Designing a minibinder against a DUF4263 domain-containing protein

The target was a DUF4263 domain-containing protein from Gammaproteobacteria.

Target sequence: MINLIQDELYEDECEQQLKEFRSFLAAKDEYEETEIHSFFKARPQLILLMGKVLQVKKPTHYNDELPVIGLYRADFAITDNNKELYAFVEFEDAKKSSIFNVKKNRKTNTFAWASRFEHGYSQVIDWYLHLGRNNDSKDMKREFGSREIAYYGALIIGRDSNLENGDNRERFIWRVKSSLIDSKHIYCNTFDGLLDDMDMECLTTKMKATRP

Starting binder sequence: GAEELEPMRHEYVVLALKLAERKEGKLDFSSEENRAKAMRFLEARLKRDFGDGEDPAGRANADRVRELFREAIQ

Predicted structure:
């Protein structure tokens, strides 16, 4: 059984933790994955809000201790009270070269996809294989608390500056939007883009004002 | 209250424009085609965030946001 911590979104804490995330991203151009993972692990409101971004409409439970998905691990899992809607999140490093190489390929005169991106993207594909194979089973119930779950996977990687070269942003958008794995898209964004989506979700999500 | 709804609607427009730019790249709004792209993005977000118009409060938010967004992209 996946280990789940119960918590709830509160408007004041969520707004404060978003402010901290904005300041964190503004402080340096590049971050190692472990730095960002530790930052989020200390800020449960951001973890829960990430679930909201990934269509877990009422996020009330999460795992921040490398939850197991078959033979693989994610950085976070977020789910609802009924454990029927799951978001699984993979973080990679937040560097100017995490999604596309910064040196052009001499043969194509384009920036190649970075191996870090391909590795992370392939991991989420493998999660979808495991989850799809085991959905509506005793093993799914044992692992996640329900025989059948709806699941959404995410790869958060890199910084916006990596998308500003050449056609990188257009190619990134096209790759993500044009691919369906298990009849759904994989959510892919830079950490800067995640912050923008989280700001919108915080603005539009009905929350208690303060923690009791 | 209703007074807090108007600031939220204005902030929604700012964030929606920012998210549209992420999806489509910079859009020159002197182009009718680009205004239409932005409006299609907005309609999808309004449906997600405020529903299909079945709820009166959601419909009021969506209608006001449409008005503000159109003004912003003129």
């Amino acid at each position: 059984m996946i280990n789940l911590i119960q918590d709830e979104l509160y408007e004041d804490e969520c707004e404060q933790q978003l402010k901290e995330f904005r300041s964190f991203l503004a402080a340096k151009d590049e971050y190692e994955e472990t730095e960002i993972h530790s930052f989020f692990k200390a800020r449960p409101q951001l973890i829960l809000l990430m679930g909201k971004v990934l269509q877990v409409k009422k996020p009330t439970h999460y795992n921040d201790e490398l939850p197991v998905i078959g033979l693989y691990r994610a950085d976070f899992a977020i789910t609802d009270n009924n454990k029927e809607l799951y978001a699984f999140v993979e973080f990679e490093d937040a560097k100017k070269s995490s999604i596309f190489n910064v040196k052009k390929n001499r043969k194509t005169n384009t920036f190649a996809w970075a191996s870090r991106f391909e590795h992370g993207y392939s991991q989420v594909i493998d999660w979808y294989l495991h989850l799809g194979r085991n959905n509506d089973s005793k093993d799914m119930k044992r692992e996640f608390g329900s025989r059948e779950i709806a699941y959404y996977g995410a790869l958060i990687i890199g910084r916006d500056s990596n998308l500003e070269n050449g056609d990188n942003r257009e190619r990134f958008i096209w790759r993500v939007k044009s691919s369906l794995i298990d009849s759904k898209h994989i959510y892919c964004n830079t950490f800067d883009g995640l912050l923008d989506d989280m700001d919108m979700e915080c603005l539009t999500t009905k929350m208690k004002a303060t923690r009791p | 209250g209703a007074e807090e709804l108007e600031p939220m609607r204005h902030e929604y427009v700012v964030l929606a424009l920012k998210l549209a730019e992420r999806k489509e790249g910079k859009l020159d709004f002197s182009s009718e085609e680009n205004r239409a792209k932005a409006m299609r993005f907005l309609e999808a977000r309004l449906k997600r965030d405020f529903g299909d118009g079945e709820d009166p409060a959601g419909r009021a938010n969506a209608d006001r946001v449409r008005e503000l967004f159109r003004e912003a992209i003129q």

Nothing here was measured in an experiment; all structures and binding effects were computational predictions.

1. L15R, in helix 1 of the binder, ranked far worse than the starting design, which remained the baseline. The leucine had rested against target D199, M200 and L203. Arginine kept D199 and M200 but lost L203, and it formed no salt bridge with the aspartate. A charged group was probably a poor match for this largely nonpolar patch.

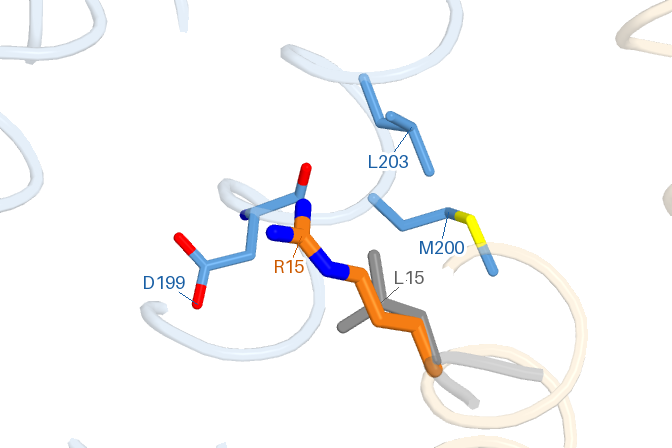
L15R is shown with the old side chain in gray, the new one in orange, and target D199, M200 and L203 in blue. Throughout, dashed lines are the polar contacts of just the one model drawn; the text counts only contacts that most of the models share.

2. Y12G, also in helix 1, was far inferior by the score. The tyrosine had covered target M200, L203 and T204, and with glycine the binder could not be placed reliably. Glycine removes the side chain and tends to loosen helices, so either effect may have contributed.

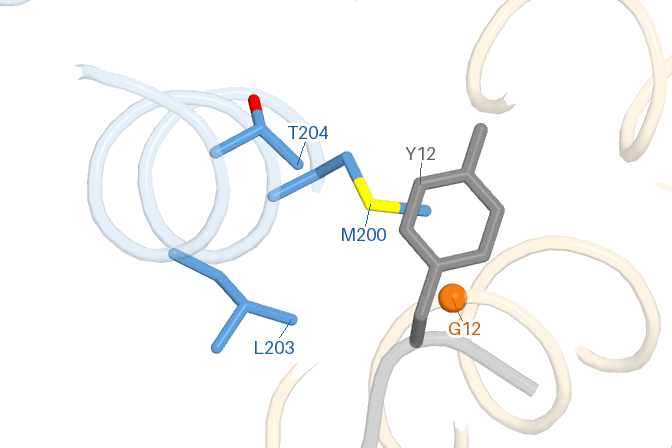
Y12G is laid onto the baseline pose beside target M200, L203 and T204.

3. A20L, in helix 1, ranked better and became the baseline. Neither alanine nor leucine touched the target consistently, so the contacts did not explain the gain. The larger side chain might have steadied the binder's own fold.

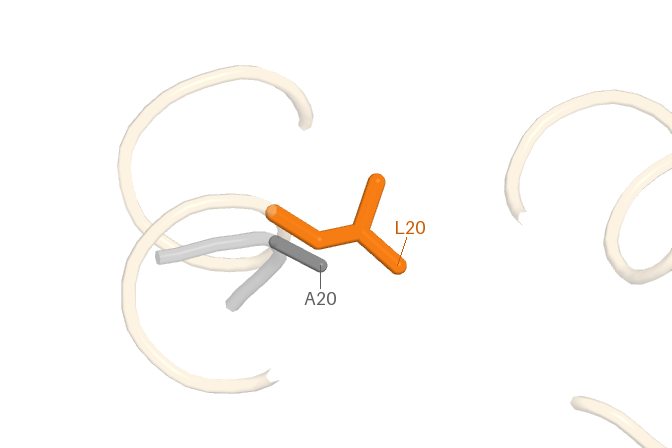
A20L appears with no target residue near enough to be drawn.

4. R22Q, in helix 1, ranked about level with the A20L baseline and was not kept. Arginine had formed salt bridges with target D160 and D196, but close to the like charge of target R169. Glutamine instead hydrogen-bonded to target N189 and the G193 backbone, while binder L15 lost contact with target L203. The new bonds and reduced repulsion may have balanced the losses.

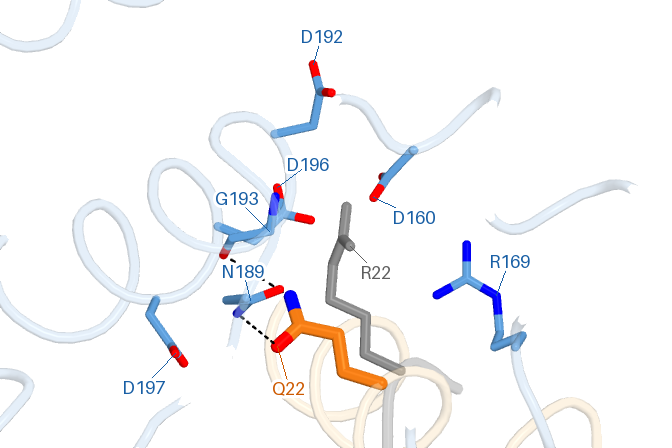
R22Q is shown among target residues including D160, R169, N189, G193 and D196.

5. With D49Y, in helix 2, the modelled interaction got stronger, and the edit joined A20L in the baseline. Aspartate had sat near another negative charge, target E201. Tyrosine lay against target M200, E201 and T204, hydrogen-bonded to E201 and made a backbone hydrogen bond to K208. Elsewhere, binder A2 gained contact with target P212, and binder L5 with target M207 and T210. Replacing repulsion with packing and hydrogen bonding plausibly accounted for the improvement.

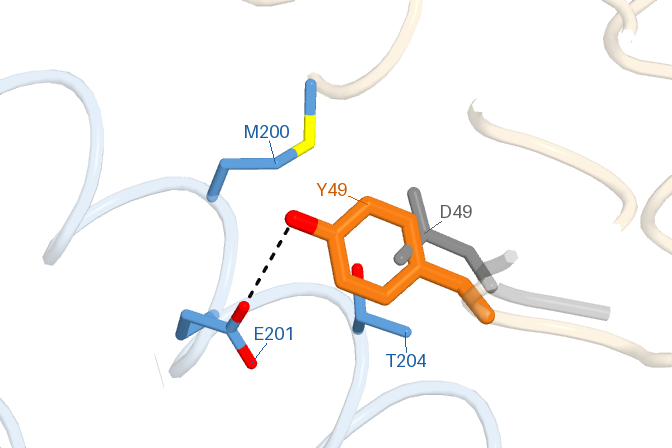
D49Y is drawn beside target M200, E201 and T204.

6. K23R, in helix 1, made no appreciable difference to the ranking, so the baseline stayed A20L/D49Y. Lysine had only grazed target I173, and arginine brushed I173 and K177. The edit preserved the positive charge and added little contact.

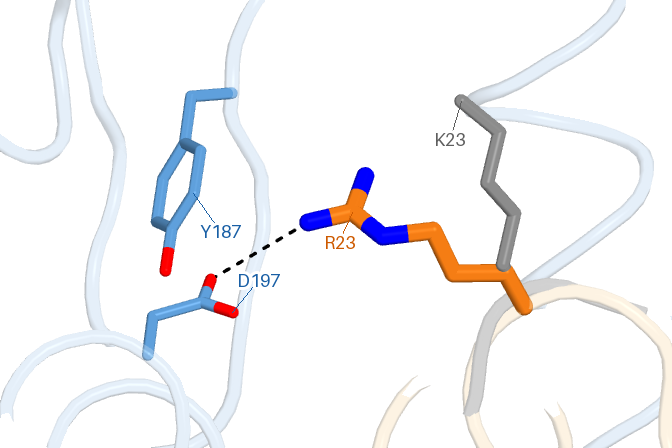
K23R appears with target Y187 and D197.

7. R22H, in helix 1, was comparable by the score and was not adopted. Histidine gave up the salt bridges to target D160 and D196, but stayed against G193 and hydrogen-bonded to D196. Binder E4 gained packing with target T210, while binder A2 and K18 lost theirs with target P212 and D196, respectively. As with glutamine, hydrogen bonding without repulsion from target R169 seemed an even trade.

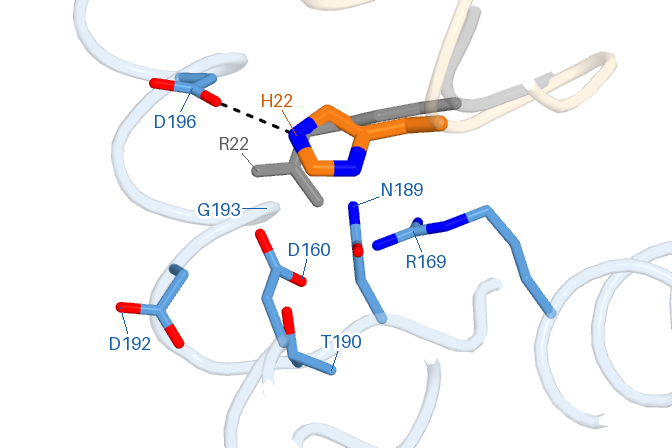
R22H is shown with target residues including D160, R169, G193 and D196.

8. F50Y, in helix 2, left predicted affinity essentially unchanged and was not kept. Phenylalanine had contacted target T204, M207 and K208. Tyrosine retained only K208, and binder L5 lost target M207. The contacts did not reveal why these losses were tolerated.

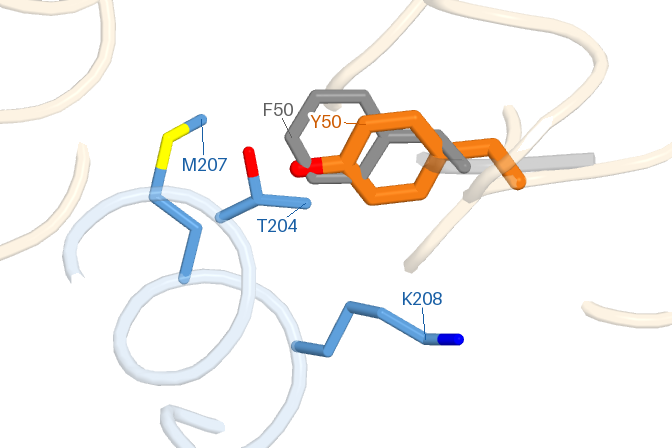
F50Y is drawn with target T204, M207 and K208.

9. L5N, early in helix 1, was expected to reduce affinity and was set aside. Leucine had nestled among target M207, T210 and P212. Asparagine replaced that packing with a hydrogen bond to the backbone of target R211, and binder A2 lost target P212. The polar bond apparently could not repay the lost nonpolar contact.

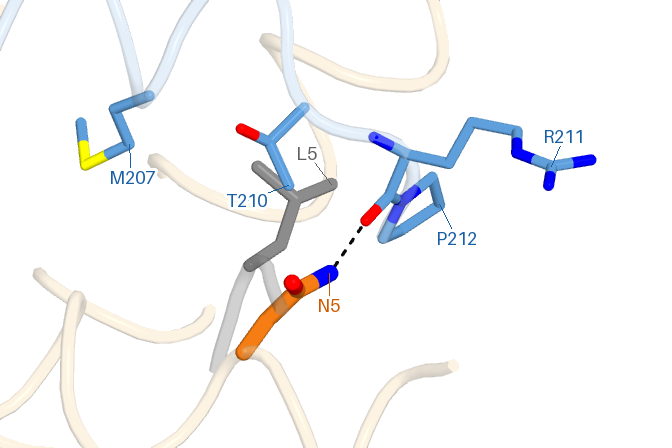
L5N appears beside target M207, T210, R211 and P212.

10. K23M, in helix 1, ranked far worse than the baseline. Whereas lysine had skimmed target I173, methionine lay against target M200, with the binder in a different pose. Since arginine had been tolerated, a charged side chain here may have helped favor the original orientation.

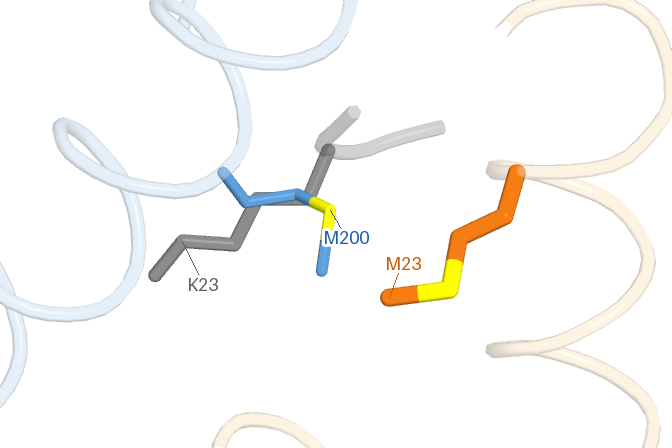
K23M is shown near target M200, with the baseline binder laid onto the new pose.

11. A16W, in helix 1, made the modelled interaction much weaker. Alanine had made only glancing contact with target M200, and the tryptophan design had no dependable pose. There was probably no room for so large a ring: light contact need not mean free space.

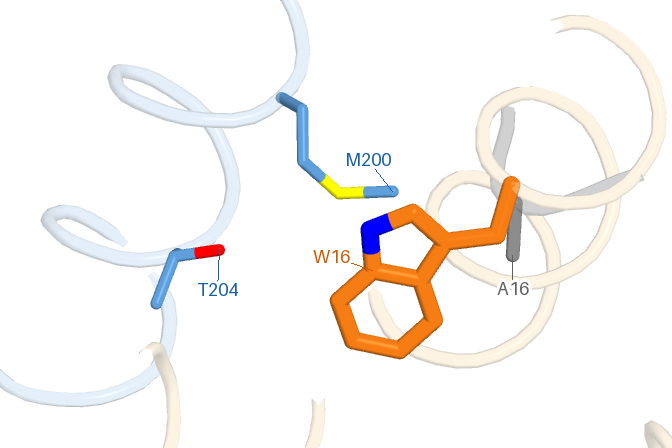
A16W is laid onto the baseline pose beside target M200 and T204.

12. G1T, in the loop at the binder's N-terminus, ranked about the same, and the baseline stood. Glycine had lightly touched target T210 and R211, whereas threonine formed a backbone-to-backbone hydrogen bond with R211. Binder E4 gained packing with target T210 as binder A2 lost target P212, changes that may have cancelled out.

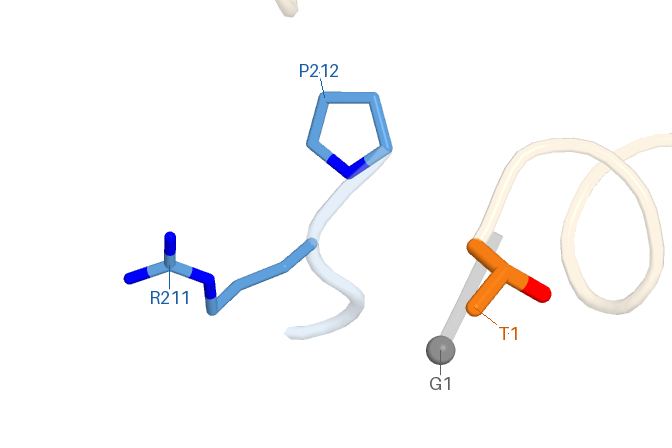
G1T is drawn with target R211 and P212.

13. E4D, in helix 1, was neutral by the score and was not carried forward. Both acidic side chains only just reached target T210, so shortening this one probably cost the interface little.

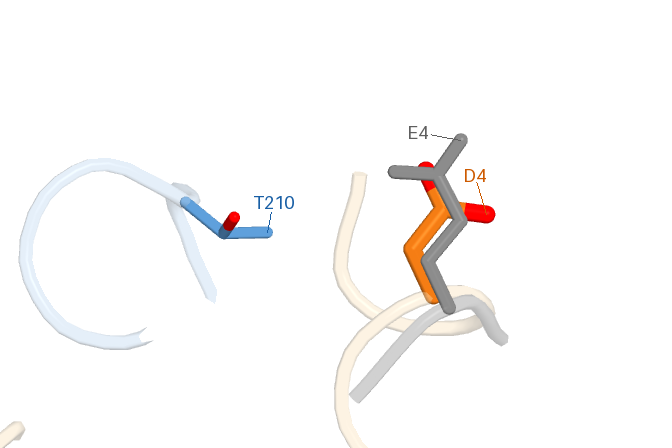
E4D appears next to target T210.

14. K18N, in helix 1, was expected to reduce affinity sharply. Lysine had lain against target D196 and formed a salt bridge with it, while asparagine left the binder's placement uncertain. The site seemed to need lysine's positive charge, its reach, or both.

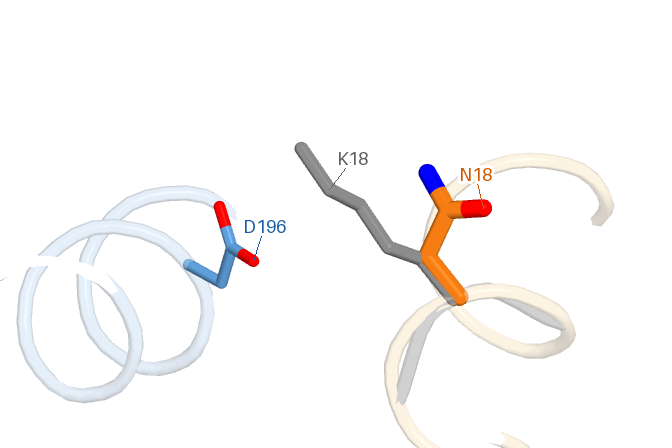
K18N is laid onto the baseline pose beside target D196.

15. After A2D, in helix 1, the modelled interaction was about as strong as before, and the baseline was retained. Alanine's packing against target P212 dwindled to a slight touch with aspartate. In possible compensation, binder G1 gained a backbone hydrogen bond with target R211, and binder E4 settled against target T210.

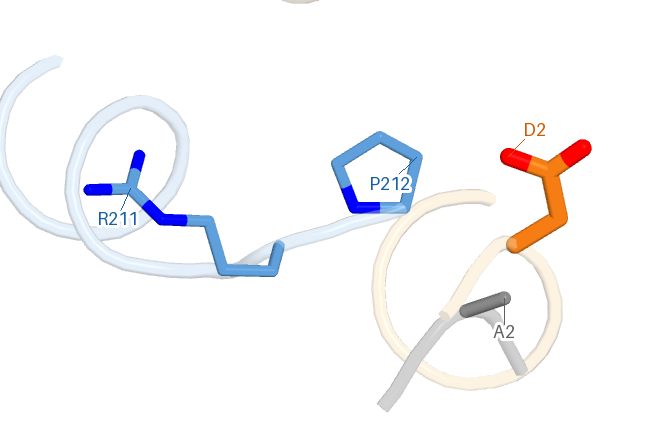
A2D is shown with target R211 and P212.

16. M8V, in helix 1, was inferior to the baseline by the score. Methionine had spanned target L203, K206, M207 and T210, and valine no longer reached T210. Binder D55 gained a salt bridge to target R211, and binder N61 a hydrogen bond to the target M207 backbone. However, binder L19 lost target D197, and binder R48 lost its bond to the target K52 backbone. The shorter, branched side chain probably fitted less well and shifted the wider interface.

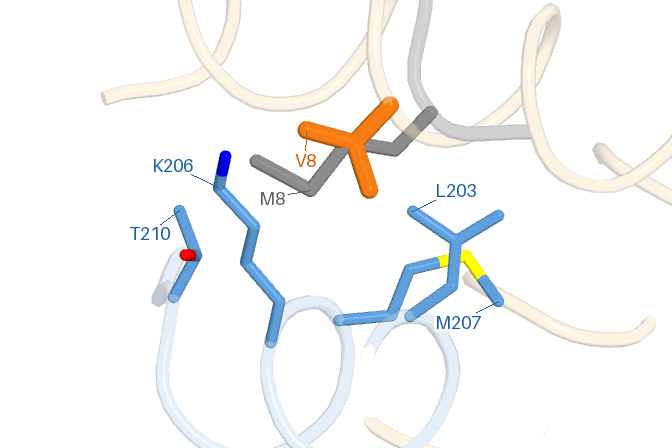
M8V is drawn among target L203, K206, M207 and T210.

17. L5R, in helix 1, ranked worse and was dropped. Of leucine's contacts with target M207, T210 and P212, arginine kept only P212, which binder A2 no longer contacted. Together with L5N, this suggested a preference for a nonpolar side chain here.

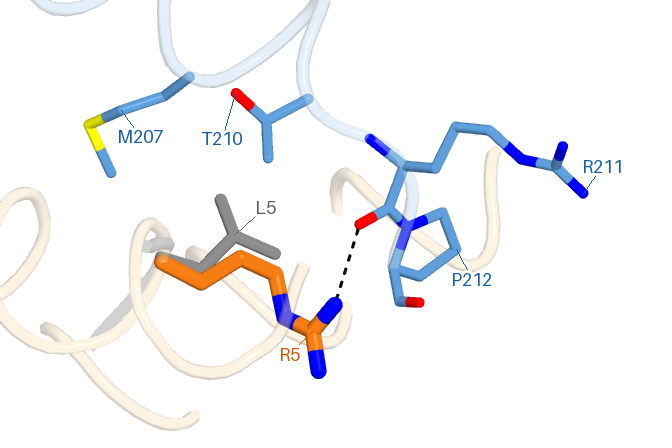
L5R appears with target M207, T210, R211 and P212.

The best design overall was A20L/D49Y. It ranked far better than the start, and its interface was predicted with confidence.

Final binder sequence: GAEELEPMRHEYVVLALKLLERKEGKLDFSSEENRAKAMRFLEARLKRYFGDGEDPAGRANADRVRELFREAIQ

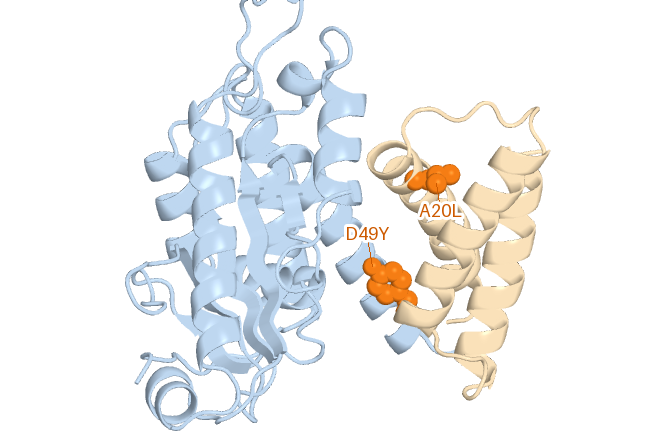
The final complex is shown with the target in pale blue, the binder in pale orange, and the A20L/D49Y side chains as orange spheres.

The predictions favored a largely nonpolar face on binder helix 1, made of L5, M8, Y12, L15 and L19, lying along target M200, L203, M207 and their neighbors. Leucine was preferred at binder positions 5 and 15, a long side chain at 8, the aromatic ring at 12 and a small residue at 16. Beside this face, binder K18 supplied a positive partner for target D196. Leucine at binder position 20 helped without steady target contact. On helix 2, the predictions favored tyrosine at 49 for packing and hydrogen bonding at target E201, which also paired with binder R48.

Binder position 22 accepted arginine, glutamine or histidine, 23 either lysine or arginine, and 50 either phenylalanine or tyrosine; the edits at 1, 2 and 4 mattered little. The predictions argued against polar or charged replacements at 5 and 15, shortening 8, stripping the side chain from 12, bulk at 16, removing the positive charge at 18 or 23, and an acidic residue facing target E201.